Minibinder substitutions against a Bacteroidota tautomerase

Target, a Bacteroidota tautomerase (possibly one domain of it): MPYIQLEVRNHYPIETKKALAKAIGKAYAEIMEADIRRITVTIRELGDGSIWRCSEDEPWPAAIMMCDIRSGRPESMREELSKALVLLCNTHLELAVNELNIEFTQHSGDEMYHQWLGRLSDDWKPGGN

Starting minibinder, 91 residues: GRGRRRELAAEMLRELAEILMERFDRTAEETREYDSREDRRRVLMRVFERYSGIFLDIMEFAAERGDRDAVEELARLFRRFRRRALEELRR

This is the structural model for those sequences.
């Protein structure tokens, strides 16, 4: 079950967040060849002053996304997804240039439990869920 | 399969382009209240530059996927966006 956690400093209307979550799910399902129904997105609105990117001088406003996914997707798929996610977030949330970074964490399928499946998952394979 | 997923990605990219155009129009409407035409033009130019950058990134994404129809449609939308922006910047 892919889990996408987005942390941003601003607050947004519910409709904006719903539209973004929908778009993220569609992009993930298409690019990563996954079942859209397995995708969960959180949007954490931390508030001004609660998230920063460090530098040698002043810290900068930041946004970060952590994508917790099954192992097996090649780097090219993860890179394509990252580019799409940046476009989605910058458009829907009006993030600044270079504000969003994306990190991936990968795990075996047996680290995921689906209630409707009633068991741990399998690793990802091309053409699989 | 693959054709269906390419259609969904193209729809997503068109929707993003339309969001940018709608937000520009909203900014143009909201800034008509400004006392200074120069202040209005500065705001509109800043927004136009920002959204043009995103718009070009959207087209590049479509091109990298090999979706020539999406690139052509996005290019038509971009020319419309640019024309609309120039009209507002001249007011």
């Amino acid at each position: 079950m892919p889990y996408i956690q987005l942390e941003v400093r601003n607050h947004y209307p519910i409709e904006t967040k719903k539209a973004l979550a929908k778009a993220i799910g569609k992009a993930y399902a298409e690019i990563m060849e996954a079942d859209i129904r397995r995708i969960t997105v959180t949007i954490r609105e931390l508030g001004d002053g609660s998230i920063w990117r460090c530098s040698e001088d002043e810290p900068w406003p930041a946004a970060i996304m952590m994508c917790d996914i099954r192992s097996g997707r090649p780097e090219s798929m993860r890179e394509e997804l990252s580019k799409a996610l940046v476009l989605l977030c910058n458009t829907h949330l009006e993030l600044a240039v270079n504000e969003l970074n994306i990190e991936f964490t990968q795990h075996s399928g047996d680290e995921m439990y689906h209630q409707w499946l009633g068991r741990l998952s399998d690793d990802w394979k091309p053409g699989g869920n | 399969g693959r054709g269906r997923r390419r259609e969904l990605a193209a729809e997503m990219l068109r929707e993003l382009a339309e969001i940018l155009m709608e937000r520009f129009d909203r900014t143009a409407e909201e800034t008509r209240e400004y006392d200074s035409r120069e202040d209005r033009r500065r705001v509109l130019m800043r927004v136009f530059e920002r959204y043009s950058g995103i718009f070009l990134d959207i087209m590049e994404f479509a091109a990298e996927r090999g979706d020539r129809d999406a690139v052509e449609e996005l290019a038509r939308l971009f020319r419309r966006f640019r024309r609309r922006a120039l009209e507002e910047l001249r007011r």

The site spanned a target helix bearing Glu30, a second helix running from Glu80 to His92, and the loop after it. That second helix displayed nonpolar surface at Ala84, Leu87, Leu88 and Thr91, flanked by charged Glu80, Lys83 and Glu94. The starting binder lay across it using its own helices 1 and 2. All structures and binding effects described here were computed, not measured. Each design was compared with the parent sequence, meaning the best one up to that point.

Design 1 combined R23K and I58F, and predicted binding was improved. In helix 1, Lys23 kept the arginine's salt bridge to target Glu94 and its packing on His92, but lost the hydrogen bonds to the target backbone. In helix 2, Ile58 had only grazed target Leu87, whereas Phe58 packed against it, plausibly burying more nonpolar surface. Elsewhere, binder Glu11 paired with target Lys26, while several contacts with target Glu30 disappeared. The two substitutions could not be credited separately, and both were carried forward.

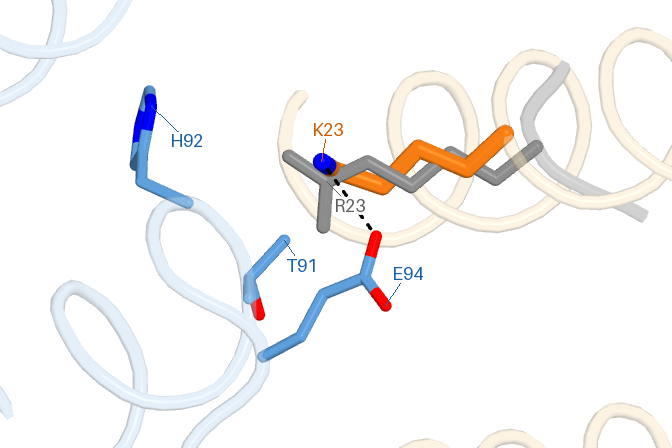
R23K beside target Thr91, His92 and Glu94, with the old side chain in gray, the new one in orange and target residues in blue. In every panel, a dashed line is a polar contact in that particular model; the text counts only contacts that most of the models share.

Design 2, with E11R, M12D and R50Q, was far less likely to bind, by the model. No reliable complex emerged, so only the parent's contacts offered clues. Binder Arg11 would face the like charge of target Lys26, and Asp12 would put a carboxylate where methionine had covered target Ala84 and Leu88. Gln50 replaced an arginine that had hydrogen-bonded to the backbone of target Glu94. The parent sequence was kept.

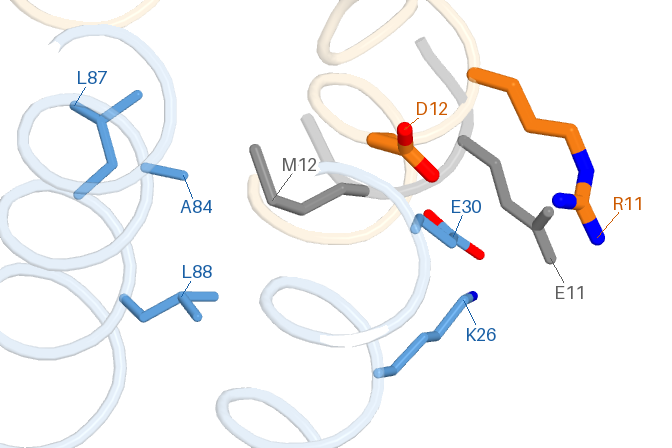
M12D and E11R near target Lys26, Glu30, Ala84, Leu87 and Leu88.

In design 3, R5V, L20P and Y51K were together predicted to be highly deleterious, and were discarded. The model could not place the binder with confidence. In the parent, binder Arg5 had paired with target Glu80, Leu20 had rested on target Thr91, and Tyr51 had packed against and hydrogen-bonded to target Glu94. Besides disturbing these contacts, the design put a proline inside helix 1, which may have distorted it.

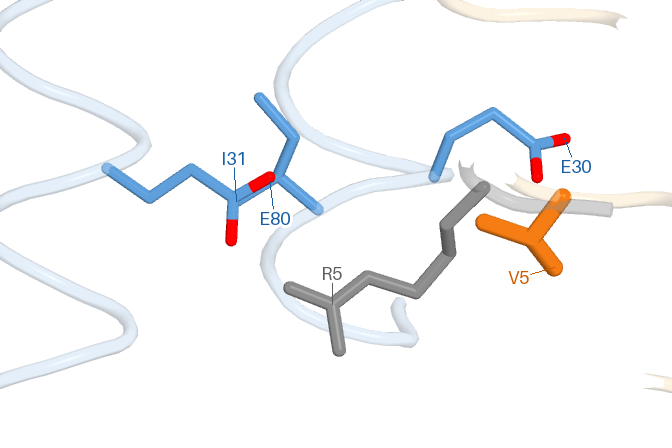
R5V near target Glu30, Ile31 and Glu80, with the variant laid onto the earlier design's pose.

Design 4 carried L20M, K23L and F58R and was predicted to bind much more weakly. Its position on the target was uncertain. Binder Met20 was a conservative replacement beside target Thr91, but Leu23 could not form a salt bridge with target Glu94, and Arg58 brought a charge to the nonpolar target Leu87. Either mismatch might have contributed, and none of the three was retained.

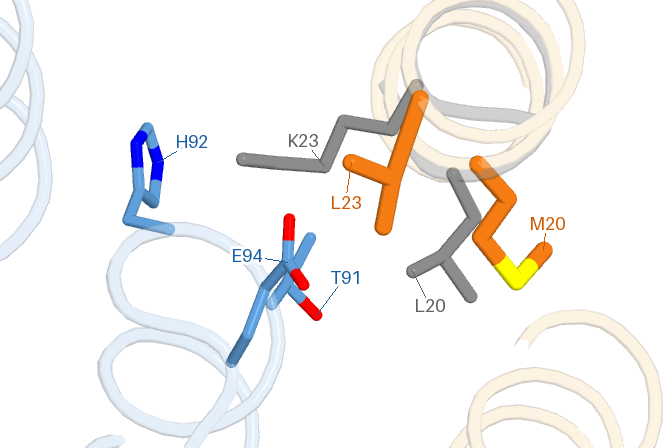
K23L and L20M near target Thr91, His92 and Glu94, with the variant superimposed on the earlier design's pose.

With E11D, R50Q and F58H in design 5, predicted binding was greatly reduced. Again no dependable binding mode was found. Binder Asp11 kept its charge but had less reach toward target Lys26, Gln50 removed a positive charge near target Glu94, and His58 offered target Leu87 a more polar ring. Their shares in the loss were unknown, and the parent sequence stood.

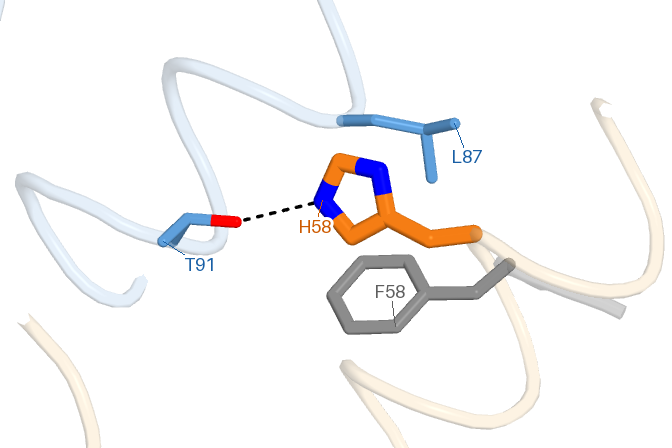
F58H beside target Leu87 and Thr91.

Design 6 made the single substitution L8F, which was predicted to be strongly beneficial. Near the start of helix 1, Leu8 had packed only on target Glu30. Phe8 extended across target Lys26, Ala27 and Glu30. The broad ring probably suited a surface formed by a small alanine and the aliphatic stems of its charged neighbors. This became the parent sequence.

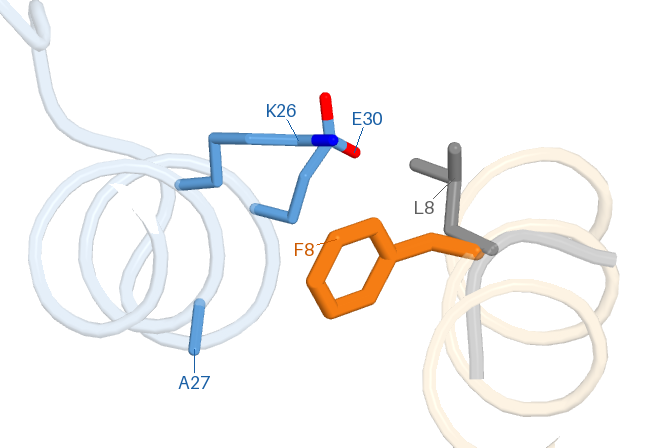
L8F against target Lys26, Ala27 and Glu30.

Design 7 introduced D57G alone, and predicted binding was essentially unchanged. Both aspartate and glycine at this helix 2 position made only glancing contact with target Leu87, suggesting that the side chain contributed little. Binder Ile54 gained packing on target Asn90, and binder Arg65 on target Glu80, without evident benefit. The parent sequence stayed as it was.

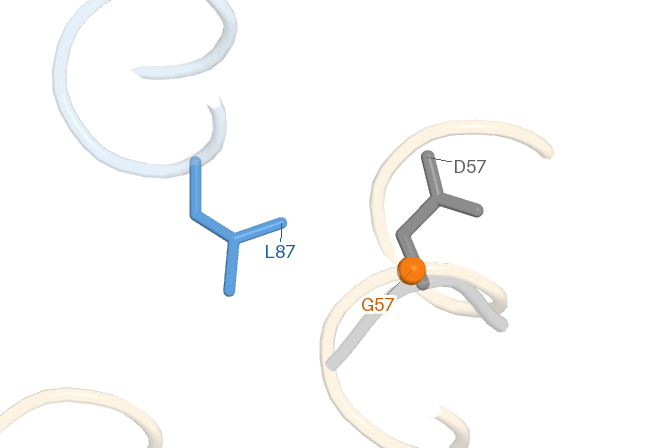
D57G near target Leu87.

Design 8 changed helix 2 with I54V, F58Y and R65L, a set predicted to be harmful. Binder Val54 packed on target Asn90, and Tyr58 kept the contact with target Leu87 while adding a hydrogen bond to Thr91. However, Leu65 hardly reached target Glu80, where arginine had formed a salt bridge. Packing was also lost between binder Lys23 and target His92, and between binder Tyr51 and target Glu94. The losses apparently outweighed the gains, and the set was dropped.

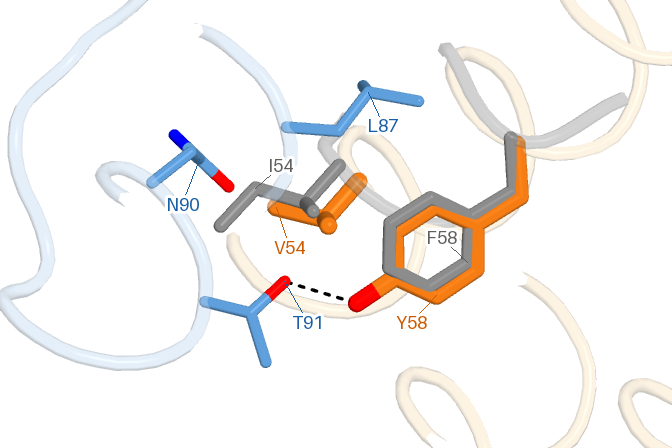
F58Y and I54V near target Leu87, Asn90 and Thr91.

R5E, L16T and I19V, all in helix 1, made design 9 much less likely to bind, by the model. Binder Arg5 had packed on target Glu30 and Ile31 and hydrogen-bonded to the latter's backbone, whereas Glu5 sat close to the like charge of Glu30. Binder Leu16 had covered target Leu87, Leu88 and Thr91, but the smaller, more polar Thr16 only brushed Thr91. Val19 still packed on target Thr91 and also met His92. Repulsion and lost hydrophobic packing were both plausible causes, and the design was set aside.

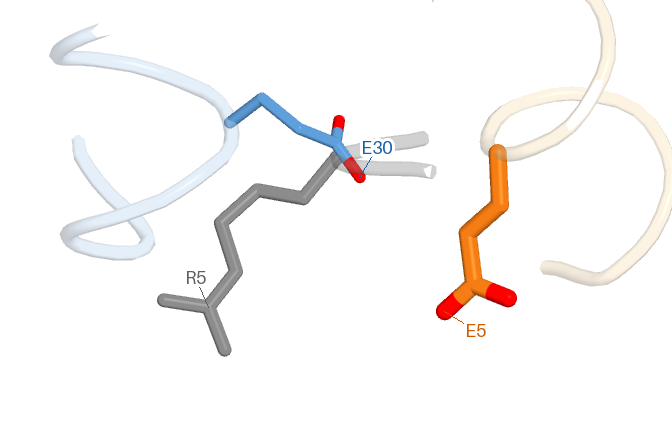
R5E near target Glu30, with the old binder laid onto the new pose.

In design 10, E7R was predicted to be neutral. Neither side chain at this helix 1 position made a consistent contact with the target, which probably explained why a charge reversal was tolerated. It was not carried forward.

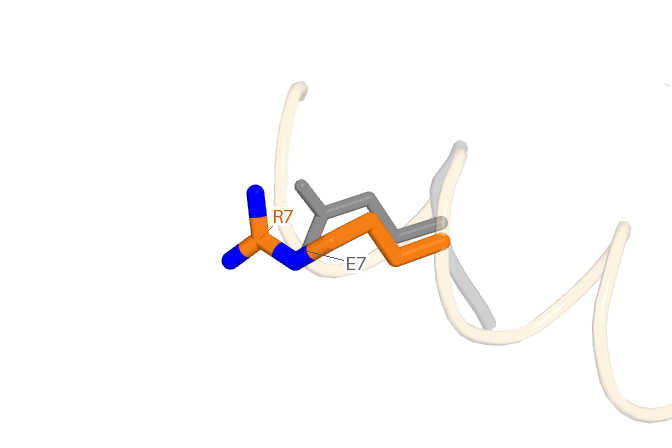
E7R, with no target residue close enough to be drawn.

Design 11 brought together A9I, V47K and G53A, and was predicted to bind more tightly. None of the original residues had been in steady contact with the target. Binder Ile9 now packed on target Ile31, and Lys47, in helix 2, formed a salt bridge with target Glu94. Ala53 stayed out of contact, although alanine generally stabilizes a helix relative to glycine. Binder Ile54 also settled against target Asn90. The gain may have come from extending the interface at both ends, and all three entered the parent sequence.

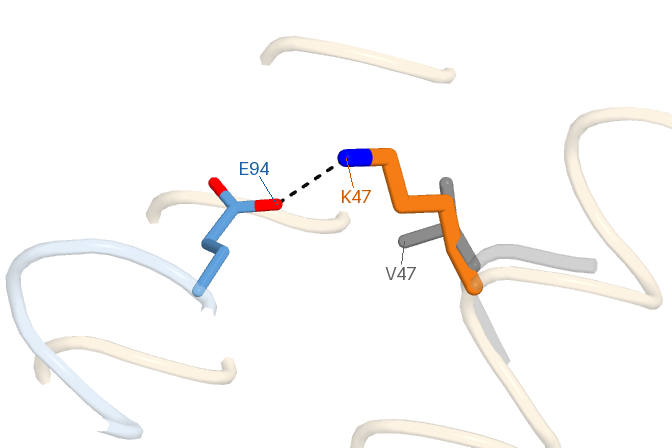
V47K beside target Glu94.

For design 12, the substitutions were Y51F, D57G and R65Q, and predicted binding was improved. Binder Phe51 kept the ring against target Glu94 without tyrosine's hydrogen bond, and Gly57 remained marginal to target Leu87. Gln65 replaced the salt bridge to target Glu80 with a hydrogen bond. New packing joined binder Ile9 to target Glu80, binder Arg50 to target Leu95, and binder Glu64 to target Lys83. A closer overall fit may have been responsible, since the substituted residues' own contacts did not explain the gain. This became the parent sequence.

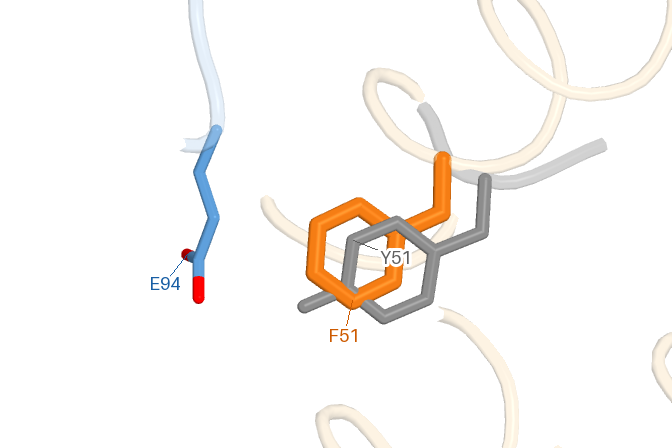
Y51F beside target Glu94.

Design 13 tested F51V by itself and was predicted to bind more weakly. Binder Val51 lost the packing that phenylalanine had made on target Glu94, while neighboring Arg50 exchanged its contact with target Ala96 for packing on Glu94. Valine was probably too short to reach the loop, so Phe51 was retained.

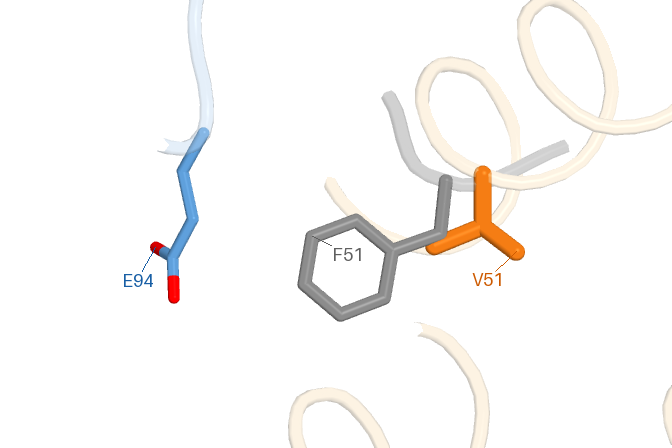
F51V near target Glu94.

The combination E7R, R50N and R79E in design 14 was predicted to be harmless. Binder positions 7 and 79, the latter in helix 3, had no steady target contact before or after. Arg50 had hydrogen-bonded to the backbone of target Glu94 and packed on Leu95 and Ala96; Asn50 instead hydrogen-bonded to the backbone of Leu95. Arginine thus appeared dispensable here, and the glutamine in designs 2 and 5 need not have caused their losses. The parent sequence was kept.

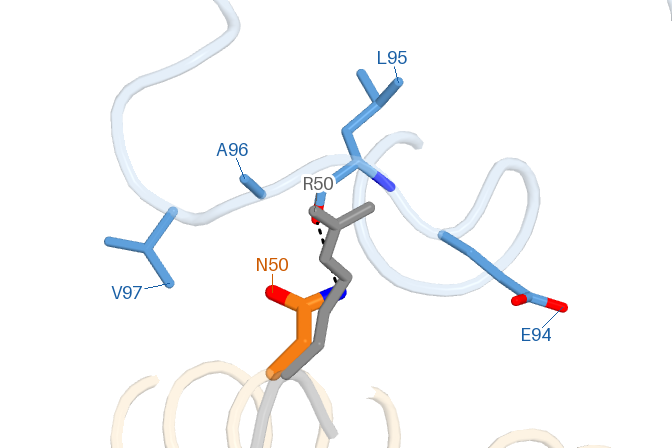
R50N beside target Glu94, Leu95, Ala96 and Val97.

Design 15, carrying I54V, G57N and F58M, was about as likely to bind as its parent, by the model. Binder Val54 preserved the packing on target Asn90, Asn57 only skimmed target Leu87 and Val97, and Met58 took over the packing on Leu87. Binder Ala53 gained contact with target Val97, while Arg50 lost its packing on target Leu95. Flexible, nonpolar methionine seemed an adequate substitute for the ring in this setting, but the set was not adopted.

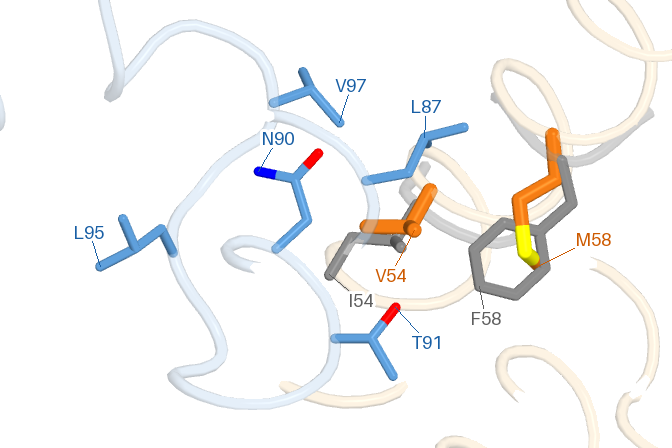
I54V and F58M near target Leu87, Asn90, Thr91, Leu95 and Val97.

Design 16 paired R5A with F58W, and predicted binding was sharply reduced. Binder Ala5 packed on target Ile31 and Glu80 but could not keep arginine's salt bridge, which in this parent was with target Glu33. Trp58 retained target Leu87 and added packing and a hydrogen bond with Asn90. Helix 1 gained some packing, yet binder Arg50 lost target Leu95 and Ala96, and binder Phe61 lost target Glu80. The missing charge, displacement by the bulky indole, or both may have been responsible. Neither substitution was kept.

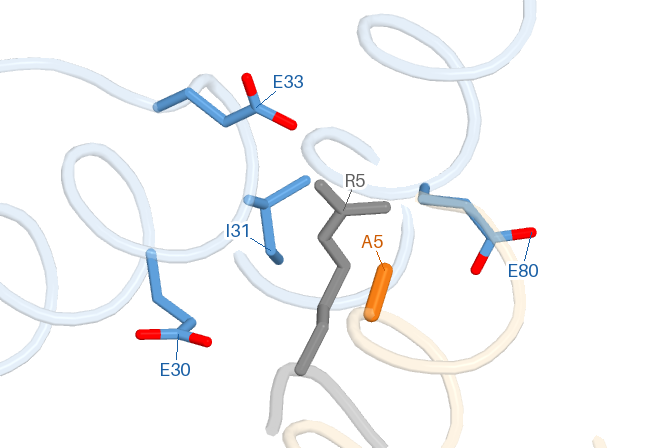
R5A near target Glu30, Ile31, Glu33 and Glu80.

In design 17, K23I and F58P were predicted to be very harmful. Binder Lys23 had packed on target His92 and Glu94, hydrogen-bonding to the backbone of the former and forming a salt bridge with the latter. Ile23 made only slight contact with target Thr91 and Glu94. Pro58 still packed on target Leu87 but may have strained helix 2, and binder Glu64 lost its packing on target Lys83. The pair was rejected.

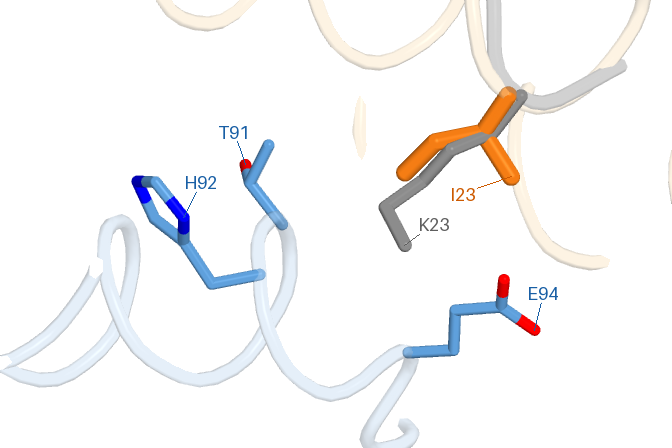
K23I near target Thr91, His92 and Glu94.

Design 18, with F8L, K47I and F58L, was less likely to bind, by the model. Binder Leu8 contacted target Glu30 without reaching Lys26 or Ala27, undoing the substitution in design 6. Ile47 lost the salt bridge to target Glu94, while Leu58 still packed on target Leu87. Binder Arg5, Ile9 and Met12 also shed packing contacts, suggesting that helix 1 sat less snugly. The parent sequence remained.

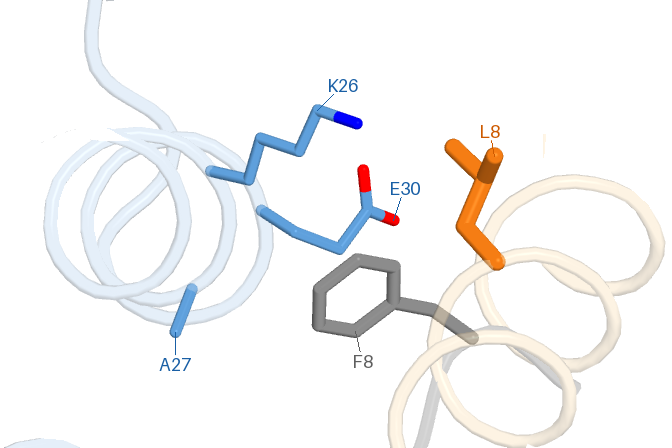
F8L against target Lys26, Ala27 and Glu30.

The best overall was design 12, which carried L8F, A9I, R23K, V47K, Y51F, G53A, D57G, I58F and R65Q. Its interface was modelled with confidence, and it was predicted to bind much more tightly than the starting binder.

Final sequence: GRGRRREFIAEMLRELAEILMEKFDRTAEETREYDSREDRRRVLMRKFERFSAIFLGFMEFAAEQGDRDAVEELARLFRRFRRRALEELRR

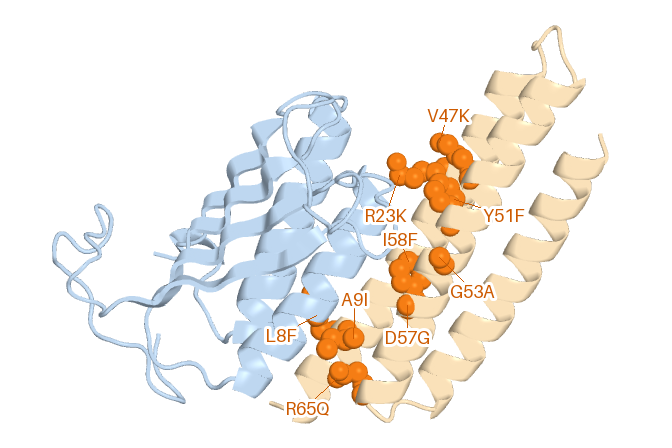
The whole final complex, with the target in pale blue, the binder in pale orange and side chains that differ from the start as orange spheres.

The predictions favored a hydrophobic center, with binder Met12, Leu16, Ile19, Leu20, Phe58 and Phe61 covering target Ala84, Leu87, Leu88 and Thr91. At binder position 58, phenylalanine or methionine served, whereas designs with polar, charged or bulkier residues there fared worse, as did the one with leucine. The clearest evidence, from single substitutions, favored aromatic rings at binder position 8, over target Lys26, Ala27 and Glu30, and at position 51, against target Glu94.

Around that center, the predictions favored positive charge facing the target's glutamates: binder Arg5 near Glu30 and Glu33, and binder Lys23 and Lys47 at Glu94. Binder Glu64 complemented target Lys83, and polar Gln65 sufficed at target Glu80. These preferences were less certain, having been tested only in combinations or, for Glu64, not at all. Binder positions 7, 57 and 79 tolerated the changes tried, and position 50 accepted asparagine. The predictions argued against shrinking the aromatic residues at 8 and 51, and suggested avoiding polar or charged groups in the hydrophobic center, loss of the positive charges at 5 and 23, and proline within either interface helix.